# Nanobody variants against an Immunity protein 30 domain

The binder covered a mostly helical surface of an Immunity protein 30 domain-containing protein from the Terrabacteria group, where aromatic and aliphatic side chains lay among charged ones beside a loop. All structures and binding outcomes given here were predicted by computation, and none was measured.

Target sequence: MMELEEIIKTMENKIESDDFEVVMTDCMETVESDYNELSSVEPLLQMIERHPLTSFGSPGPIVHFVETFYKKGYEEKLISSLKRMPTVHTVWMLHRIINGTEHPEHYLSILKQISEDESYQKEIRDMALEFLSIHE

Starting nanobody (VHH): EVQLVESGGGLVQPGGSLTLSCAASGSFSSINLNAWYRQAPGKKRELVAEIDSDGYIRYMDSVKGRFTISRDNAKNSVYLQMNSLRAEDTAVYYCAAIGNRGGAFFRFHWGQGTLVTVSS

This is the structural model for those sequences.
């Protein structure tokens, strides 16, 4: 049985390859089978943080996995990830939470903070602005 | 450039049904997720239903069991079947698509909207 860190490294090494979607899907099937627990969420988010402009699908198997922990600890892990390093993918994941909650005010304030912080790359700030405009 | 065209809105009595359609045209490397949003007067735009390229479907709670999203990849179209309509379903309904364009960034594309009015 591969360790979770090895599975994540396998996906990460393939980000630039033509077969990344296939590798990511296969790796996430193994994560779902062998590491189906909340503690798997943070290492997956940390991999995403290392690749700020990379698409991991629309939304892709990583998002489908971590969202099974919605209202079970996922939201706190995502907020922590966004505070460390927002990415185009994790900003979208926050938008997905906003779409599903009756109380979006805190999450919207996080989008606003990201959109206004000029230390982040323009692509990340623009994603945050686009999602804010949906909820105006 | 991608264009989305909604159709099928109109006036319907409570308990009635409508089918909304959204056809996509133009240049997209791929359309990876389709959604319907709605906006009622005085309210924020909200997600109604989405379907992604992996076949996962998500509905807002108030429409579960009444609305069905589907996609016809051959026609590049997405549909929203709305049954058991209620007054609170009155809104402008927007088709949205998310696709990749040159590299890894996501971009939302929106239709102009179609009005659904549920009134006796």
């Amino acid at each position: 049985m591969m360790e979770l860190e090895e599975i994540i490294k396998t996906m990460e090494n393939k980000i630039e390859s033509d077969d990344f979607e296939v590798v990511m899907t296969d790796c996430m099937e193994t994560v779902e089978s062998d590491y189906n627990e909340l503690s798997s969420v943070e290492p997956l988010l940390q991999m995403i943080e290392r690749h700020p402009l990379t698409s991991f699908g629309s939304p892709g198997p990583i998002v489908h996995f971590v969202e099974t922990f919605y209202k079970k600890g996922y939201e706190e892990k995502l907020i922590s990830s966004l505070k460390r390093m927002p990415t185009v993918h994790t900003v979208w994941m926050l938008h997905r939470i906003i779409n599903g909650t009756e109380h979006p005010e805190h999450y919207l304030s996080i989008l606003k903070q990201i959109s206004e912080d000029e230390s982040y790359q323009k692509e990340i700030r623009d994603m945050a602005l686009e999602f804010l405009s949906i909820h105006e | 450039e991608v264009q989305l065209v909604e159709s099928g809105g109109g006036l319907v009595q409570p308990g009635g049904s409508l089918t909304l359609s959204c056809a996509a045209s133009g240049s997209f490397s791929s359309i990876n997720l389709n959604a319907w949003y709605r906006q009622a007067p005085g309210k924020k735009r909200e997600l109604v239903a989405e379907i992604d390229s992996d076949g996962y479907i998500r509905y807002m709670d108030s429409v579960k069991g009444r609305f069905t999203i589907s996609r016809d990849n051959a026609k590049n179209s997405v549909y929203l079947q709305m049954n058991s309509l209620r007054a609170e379903d009155t809104a402008v309904y927007y088709c949205a698509a998310i696709g990749n364009r040159g590299g890894a960034f996501f971009r939302f594309h929106w239709g102009q909207g179609t009005l659904v009015t549920v009134s006796s």

Residues were numbered sequentially along each chain, without an antibody scheme. At the start, the binder's CDR3 lay across target Trp92, Met127 and Phe131, CDR2 faced target His64 and Arg96, and CDR1 reached target Ser58. Each variant was compared with its parent, the best design up to that point.

Variant 1. With phenylalanine 106 to leucine in CDR3, the binder was predicted to bind about as well as the parent. The ring had rested on target Ser55, His89, Trp92 and Met127. Leucine kept only Trp92 and Met127, which suggested that these hydrophobic partners were the more useful ones. The parent was retained.

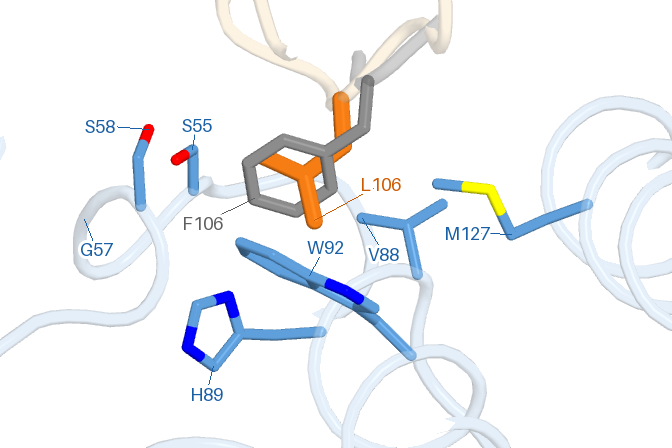
Phenylalanine 106 (gray) to leucine (orange), with target residues including Ser55, His89, Trp92 and Met127 in blue. Throughout, dashed lines are the polar contacts of just the one model drawn; the description keeps to bonds found in a majority of the models.

Variant 2. The predicted effect of aspartate 54 to threonine was unfavorable. This CDR2 aspartate had grazed target Gly60, Pro61 and His64, whereas threonine grazed only His64. Binder Lys44 also lost contact with target Glu136. These peripheral changes did not clearly explain the result, and the replacement was dropped.

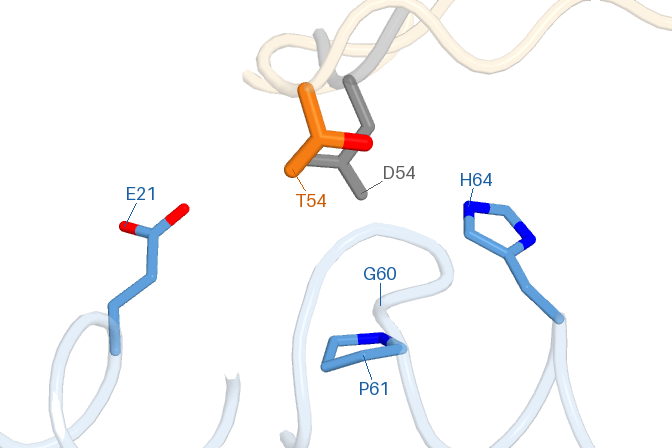
Aspartate 54 to threonine, near target Gly60, Pro61 and His64.

Variant 3. Glutamate 50 to lysine with phenylalanine 106 to valine was a large predicted setback, and neither was kept. The complex could not be modelled reliably. In the parent, CDR2 Glu50 formed a salt bridge with target Arg96, which lysine would probably repel, and valine offered less surface than the ring for covering target Trp92. The two effects could not be separated.

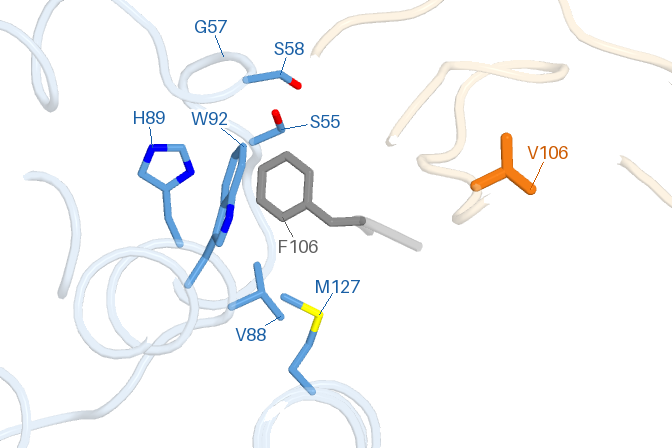
Phenylalanine 106 to valine, overlaid on the parent's pose, with target His89, Trp92 and Met127.

Variant 4. With phenylalanine 108 to tyrosine in CDR3, the binder was expected to bind better, and it became the parent. Tyrosine preserved the packing against target Phe131 and Ile134 and the backbone hydrogen bond to target Glu130. It stopped packing against Glu130, but now touched target His95 and hydrogen-bonded to it. The added hydroxyl seemed to suit a hydrophobic patch with a polar histidine at its edge.

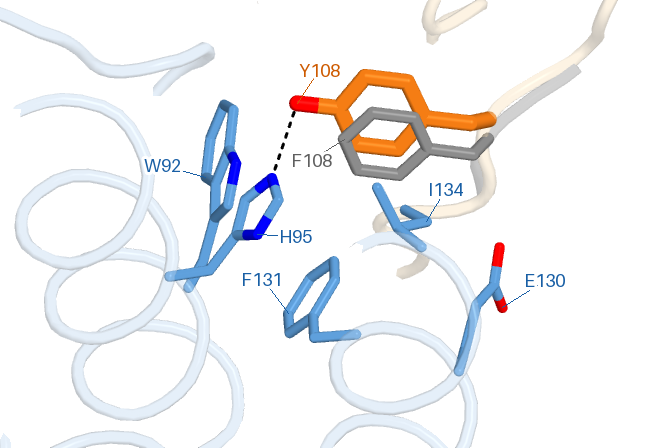
Phenylalanine 108 to tyrosine, with target His95, Glu130, Phe131 and Ile134.

Variant 5. The computed effect of tyrosine 108 to asparagine was strongly unfavorable. The contacts with target His95, Glu130, Phe131 and Ile134 all disappeared, probably because a short polar amide could not fill the ring's space. Binder Asp52 gained a salt bridge to target Arg96 but lost its hydrogen bond to target His64. Tyrosine stayed.

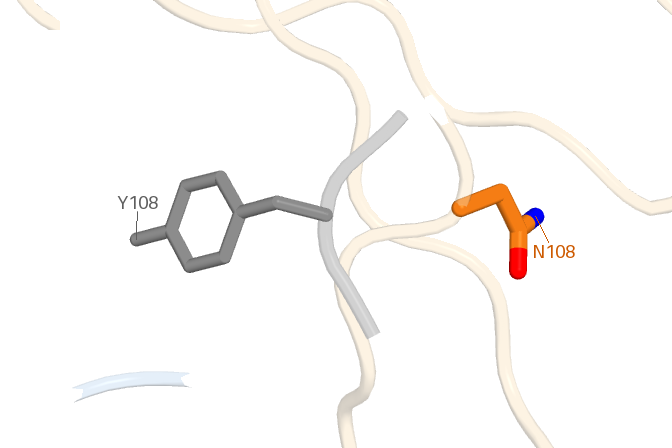
Tyrosine 108 to asparagine, with the parent overlaid on the variant's pose.

Variant 6. Glutamate 50 to valine with phenylalanine 106 to tryptophan was modelled as a large setback and was discarded. Valine could not replace the salt bridge to target Arg96, while tryptophan kept most of the old ring's partners, losing target His89. The binder shifted, and its Tyr108 lost the backbone hydrogen bond to target Glu130. The missing charge was a plausible cause, but so was the bulkier ring.

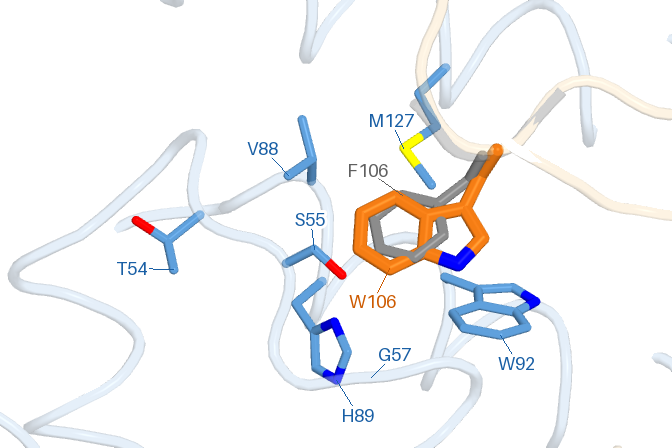
Phenylalanine 106 to tryptophan, with target Ser55, Val88, Trp92 and Met127.

Variant 7. With tyrosine 108 to valine, the binder was predicted to bind worse, and the parent stood. Valine held the backbone hydrogen bond to target Glu130 and touched Glu130 and Ile134, but fell short of target His95 and Phe131. New hydrogen bonds from binder Ser53 and Asp54 to the target's backbone did not compensate. The remaining contacts may explain why the loss was smaller than with asparagine.

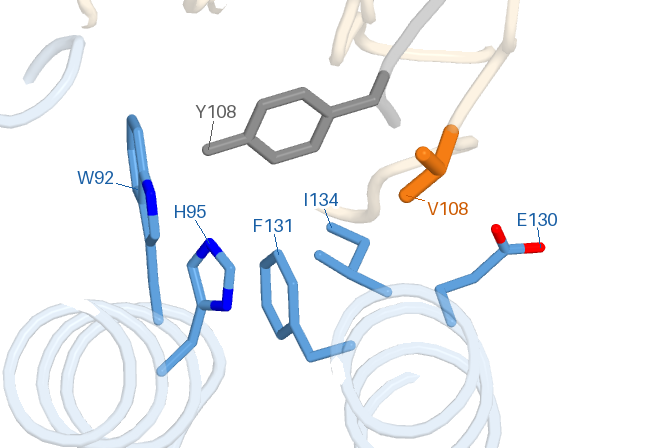
Tyrosine 108 to valine, with target His95, Glu130, Phe131 and Ile134.

Variant 8. The predicted effect of phenylalanine 106 to methionine was about nil, and it was not adopted. The ring had touched target Ser55, Val88, His89, Trp92 and Met127, whereas methionine touched only Trp92. As with leucine, a flexible hydrophobic side chain reaching that tryptophan appeared sufficient.

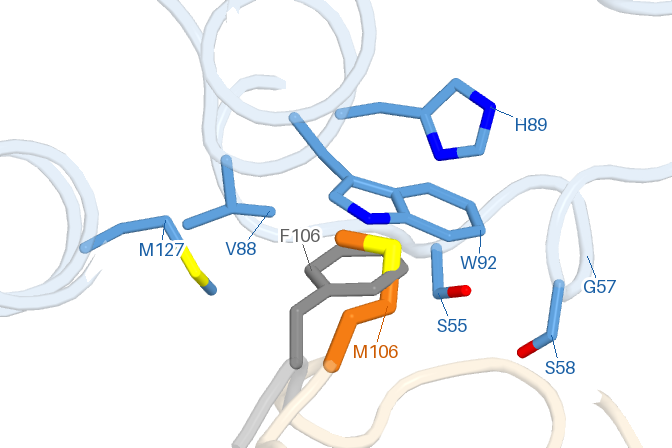
Phenylalanine 106 to methionine, with target Val88, His89, Trp92 and Met127.

Variant 9. Arginine 58 to aspartate in CDR2 was a wash in the prediction, so arginine remained. It had hydrogen-bonded to the backbone of target Arg96 while sitting near that residue's positive charge. Aspartate made no lasting contact. Losing the hydrogen bond and relieving the repulsion may have roughly cancelled.

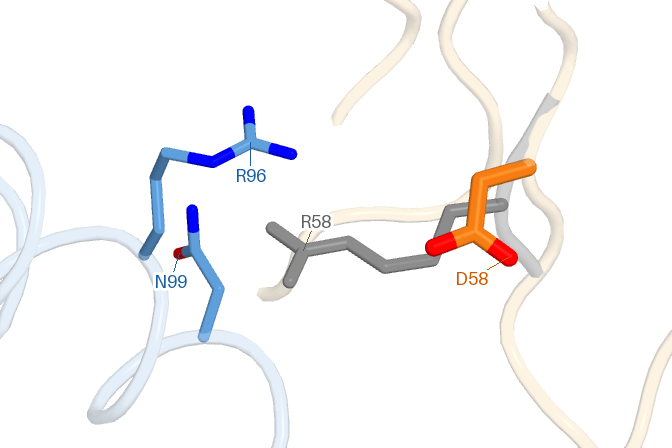
Arginine 58 to aspartate, with target Arg96 and Asn99.

Variant 10. With aspartate 52 to glutamate in CDR2, the binder was expected to bind about the same, and the parent was unchanged. Both acids lay against target Pro59 and hydrogen-bonded to target His64. The extra methylene was accommodated but brought no new partner.

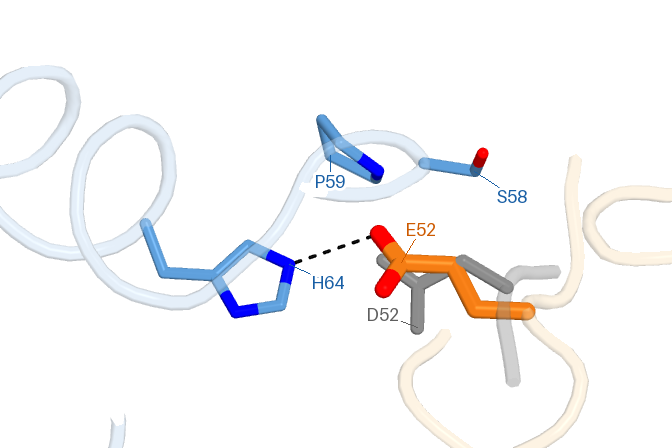
Aspartate 52 to glutamate, with target Ser58, Pro59 and His64.

Variant 11. The computed effect of aspartate 54 to leucine was neutral, and it was not carried forward. Aspartate had brushed target Gly60 and His64, and leucine brushed only His64. A charge seemed unnecessary at this rim position, so charge loss alone was unlikely to account for the earlier threonine result.

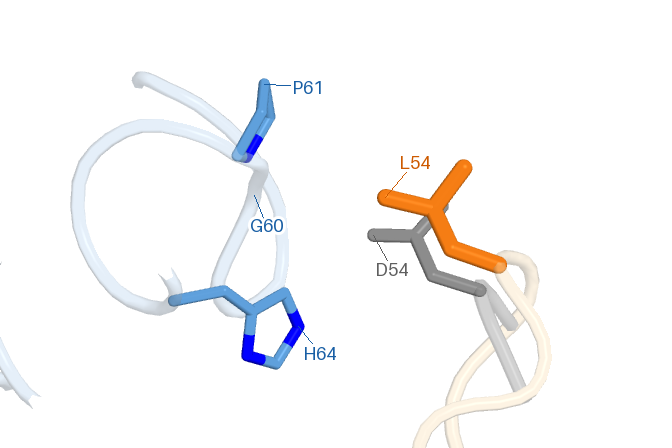
Aspartate 54 to leucine, with target Gly60, Pro61 and His64.

Variant 12. Aspartate 52 to glutamate with phenylalanine 106 to leucine was a predicted improvement, and both joined Tyr108 in the new parent. Glu52 kept its contacts with target Pro59 and His64 and added a salt bridge to target Arg96. Leu106 covered only target Trp92 and Met127. Binder Asn32 gained a hydrogen bond to target Ser58 and contact with Trp92, which binder Ile98 lost. Each replacement had been neutral alone, although leucine had been tried before Tyr108 was present. Possibly the smaller leucine let the binder settle so that the longer acid reached Arg96.

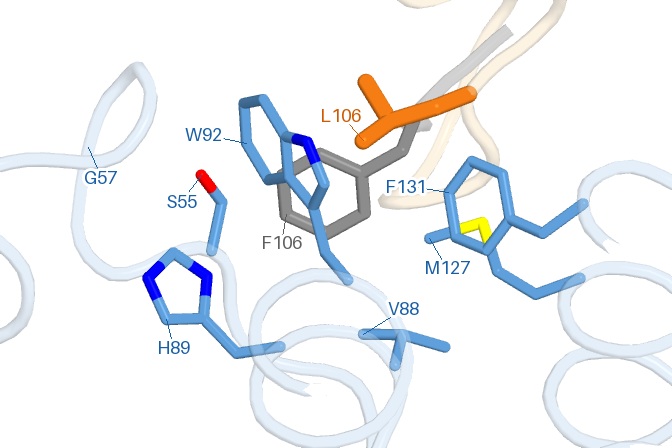
Phenylalanine 106 to leucine, with target Val88, Trp92, Met127 and Phe131.

Variant 13. With arginine 58 to aspartate, now in the new parent, the binder was predicted to bind far worse. Arginine had been near target Arg96, and aspartate again found no stable partner. Binder Asn32 came off target Trp92, and binder Phe105 came off target Asp126. The contrast with variant 9 suggested that Arg58 helped support the newer arrangement, though its own contacts did not show how. Arginine was kept.

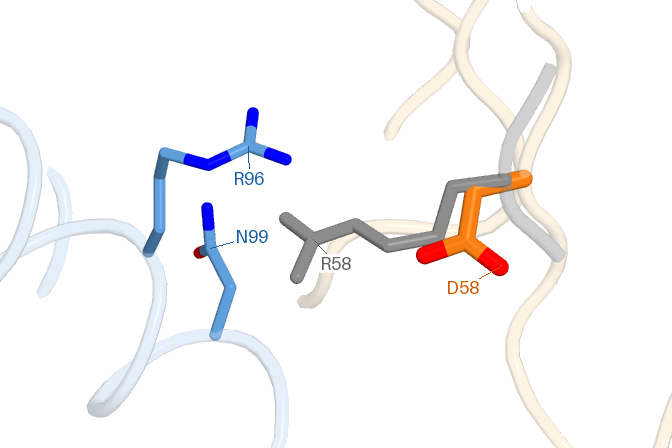
Arginine 58 to aspartate, beside target Arg96 and Asn99.

Variant 14. The modelled effect of alanine 104 to threonine with arginine 107 to leucine, both in CDR3, was unfavorable. Threonine kept alanine's contact with target Val88 and added target Thr54, while either residue at 107 only skimmed target Glu130. Binder Asn32 lost contact with target Trp92. Extra bulk at 104 or a lost attraction to Glu130 could have been responsible, and neither replacement was retained.

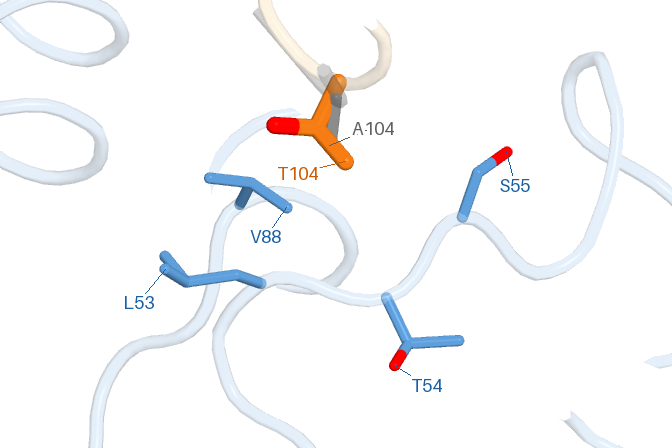
Alanine 104 to threonine, with target Leu53, Thr54, Ser55 and Val88.

Variant 15. Arginine 58 to aspartate with leucine 106 to methionine was a large computed setback, leaving the parent in place. Methionine kept leucine's contacts with target Trp92 and Met127, but aspartate had no persistent partner. The binder moved, its Glu52 lost the salt bridge to target Arg96, and its Asn32 lost the hydrogen bond to target Ser58 and contact with Trp92. Given variant 13, the aspartate alone could have accounted for the decline.

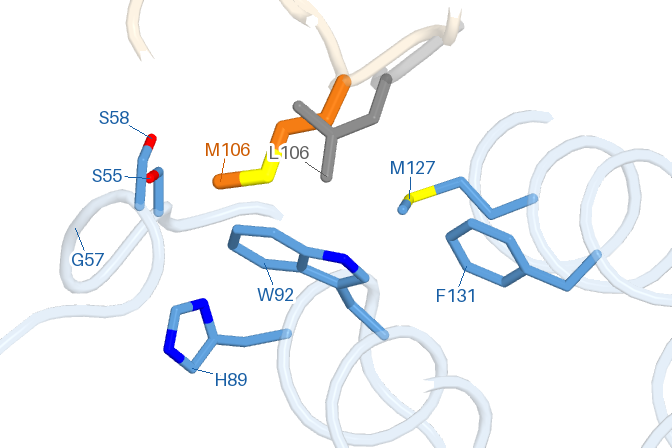
Leucine 106 to methionine, with target Trp92, Met127 and Phe131.

Variant 16. With arginine 58 to serine, the binder was expected to bind far worse, and the replacement was dropped. Arginine had lain near target Arg96, whereas serine made no consistent contact. The bridge from binder Glu52 to Arg96 broke, and binder Asn32 again left target Trp92. Because serine is uncharged, the losses in this parent pointed more to the missing arginine than to an added negative charge.

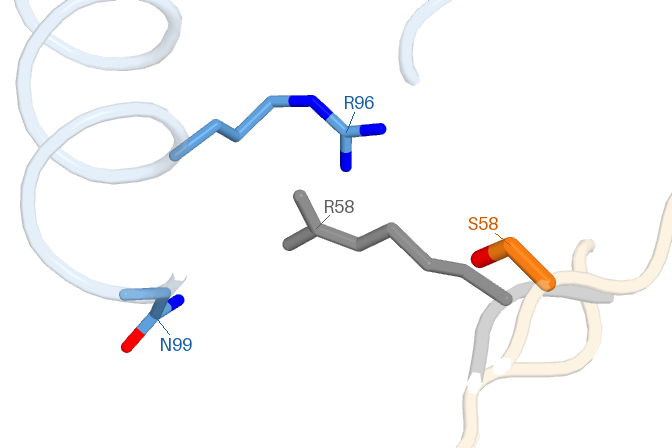
Arginine 58 to serine, with target Arg96 and Asn99.

Variant 17. The predicted effect of tyrosine 56 to glycine in CDR2 was unfavorable, and tyrosine stayed. Its ring had leaned on target His64, and glycine had no side chain to take its place. The lost packing was the likely cause, perhaps along with a more flexible loop.

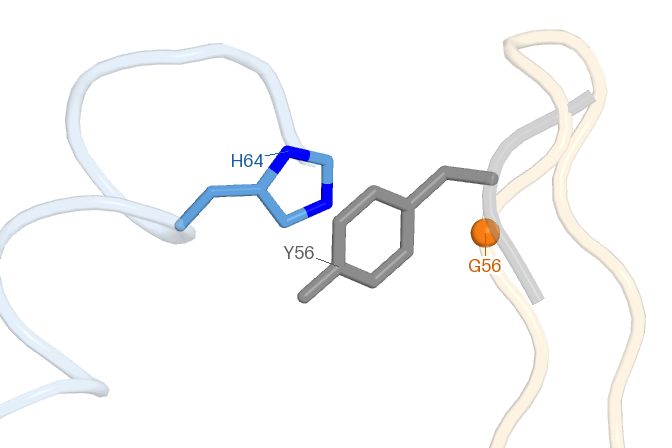
Tyrosine 56 to glycine, with target His64.

The best design overall was variant 12, which carried aspartate 52 to glutamate, phenylalanine 106 to leucine and phenylalanine 108 to tyrosine. It was predicted to bind far better than the starting nanobody, and its interface was modelled with confidence.

Final sequence: EVQLVESGGGLVQPGGSLTLSCAASGSFSSINLNAWYRQAPGKKRELVAEIESDGYIRYMDSVKGRFTISRDNAKNSVYLQMNSLRAEDTAVYYCAAIGNRGGAFLRYHWGQGTLVTVSS

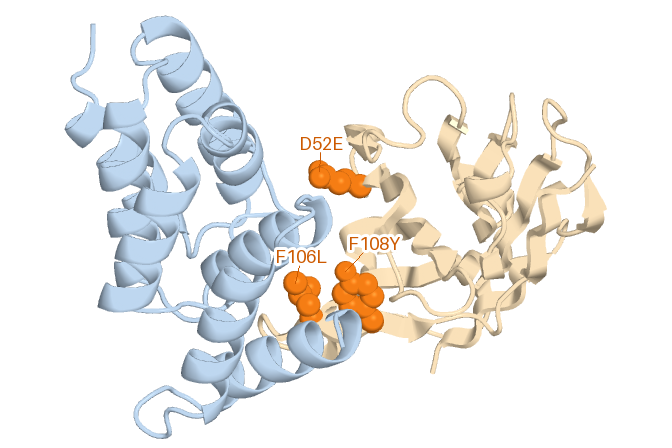
The final complex, with the target pale blue, the binder pale orange and the side chains that differ from the start as orange spheres.

Against this target, the predictions favored a CDR3 that covered the hydrophobic helical surface. At binder position 108, tyrosine did best, with a ring for target Phe131 and Ile134 and a hydroxyl for target His95. Position 106 suited a hydrophobic side chain reaching target Trp92. Phenylalanine, leucine and methionine all served, and leucine came out ahead when paired with Glu52.

In CDR2, the predictions favored glutamates at 50 and 52 facing target Arg96, and a ring at 56 against target His64. Once Glu52 and Leu106 were present, they also favored keeping Arg58, despite the like charge nearby. Changes to avoid were small side chains at 108, glycine at 56, threonine at 54 and, in that later setting, loss of Arg58. Removing Glu50 also looked risky, although it was only tried alongside a replacement at 106.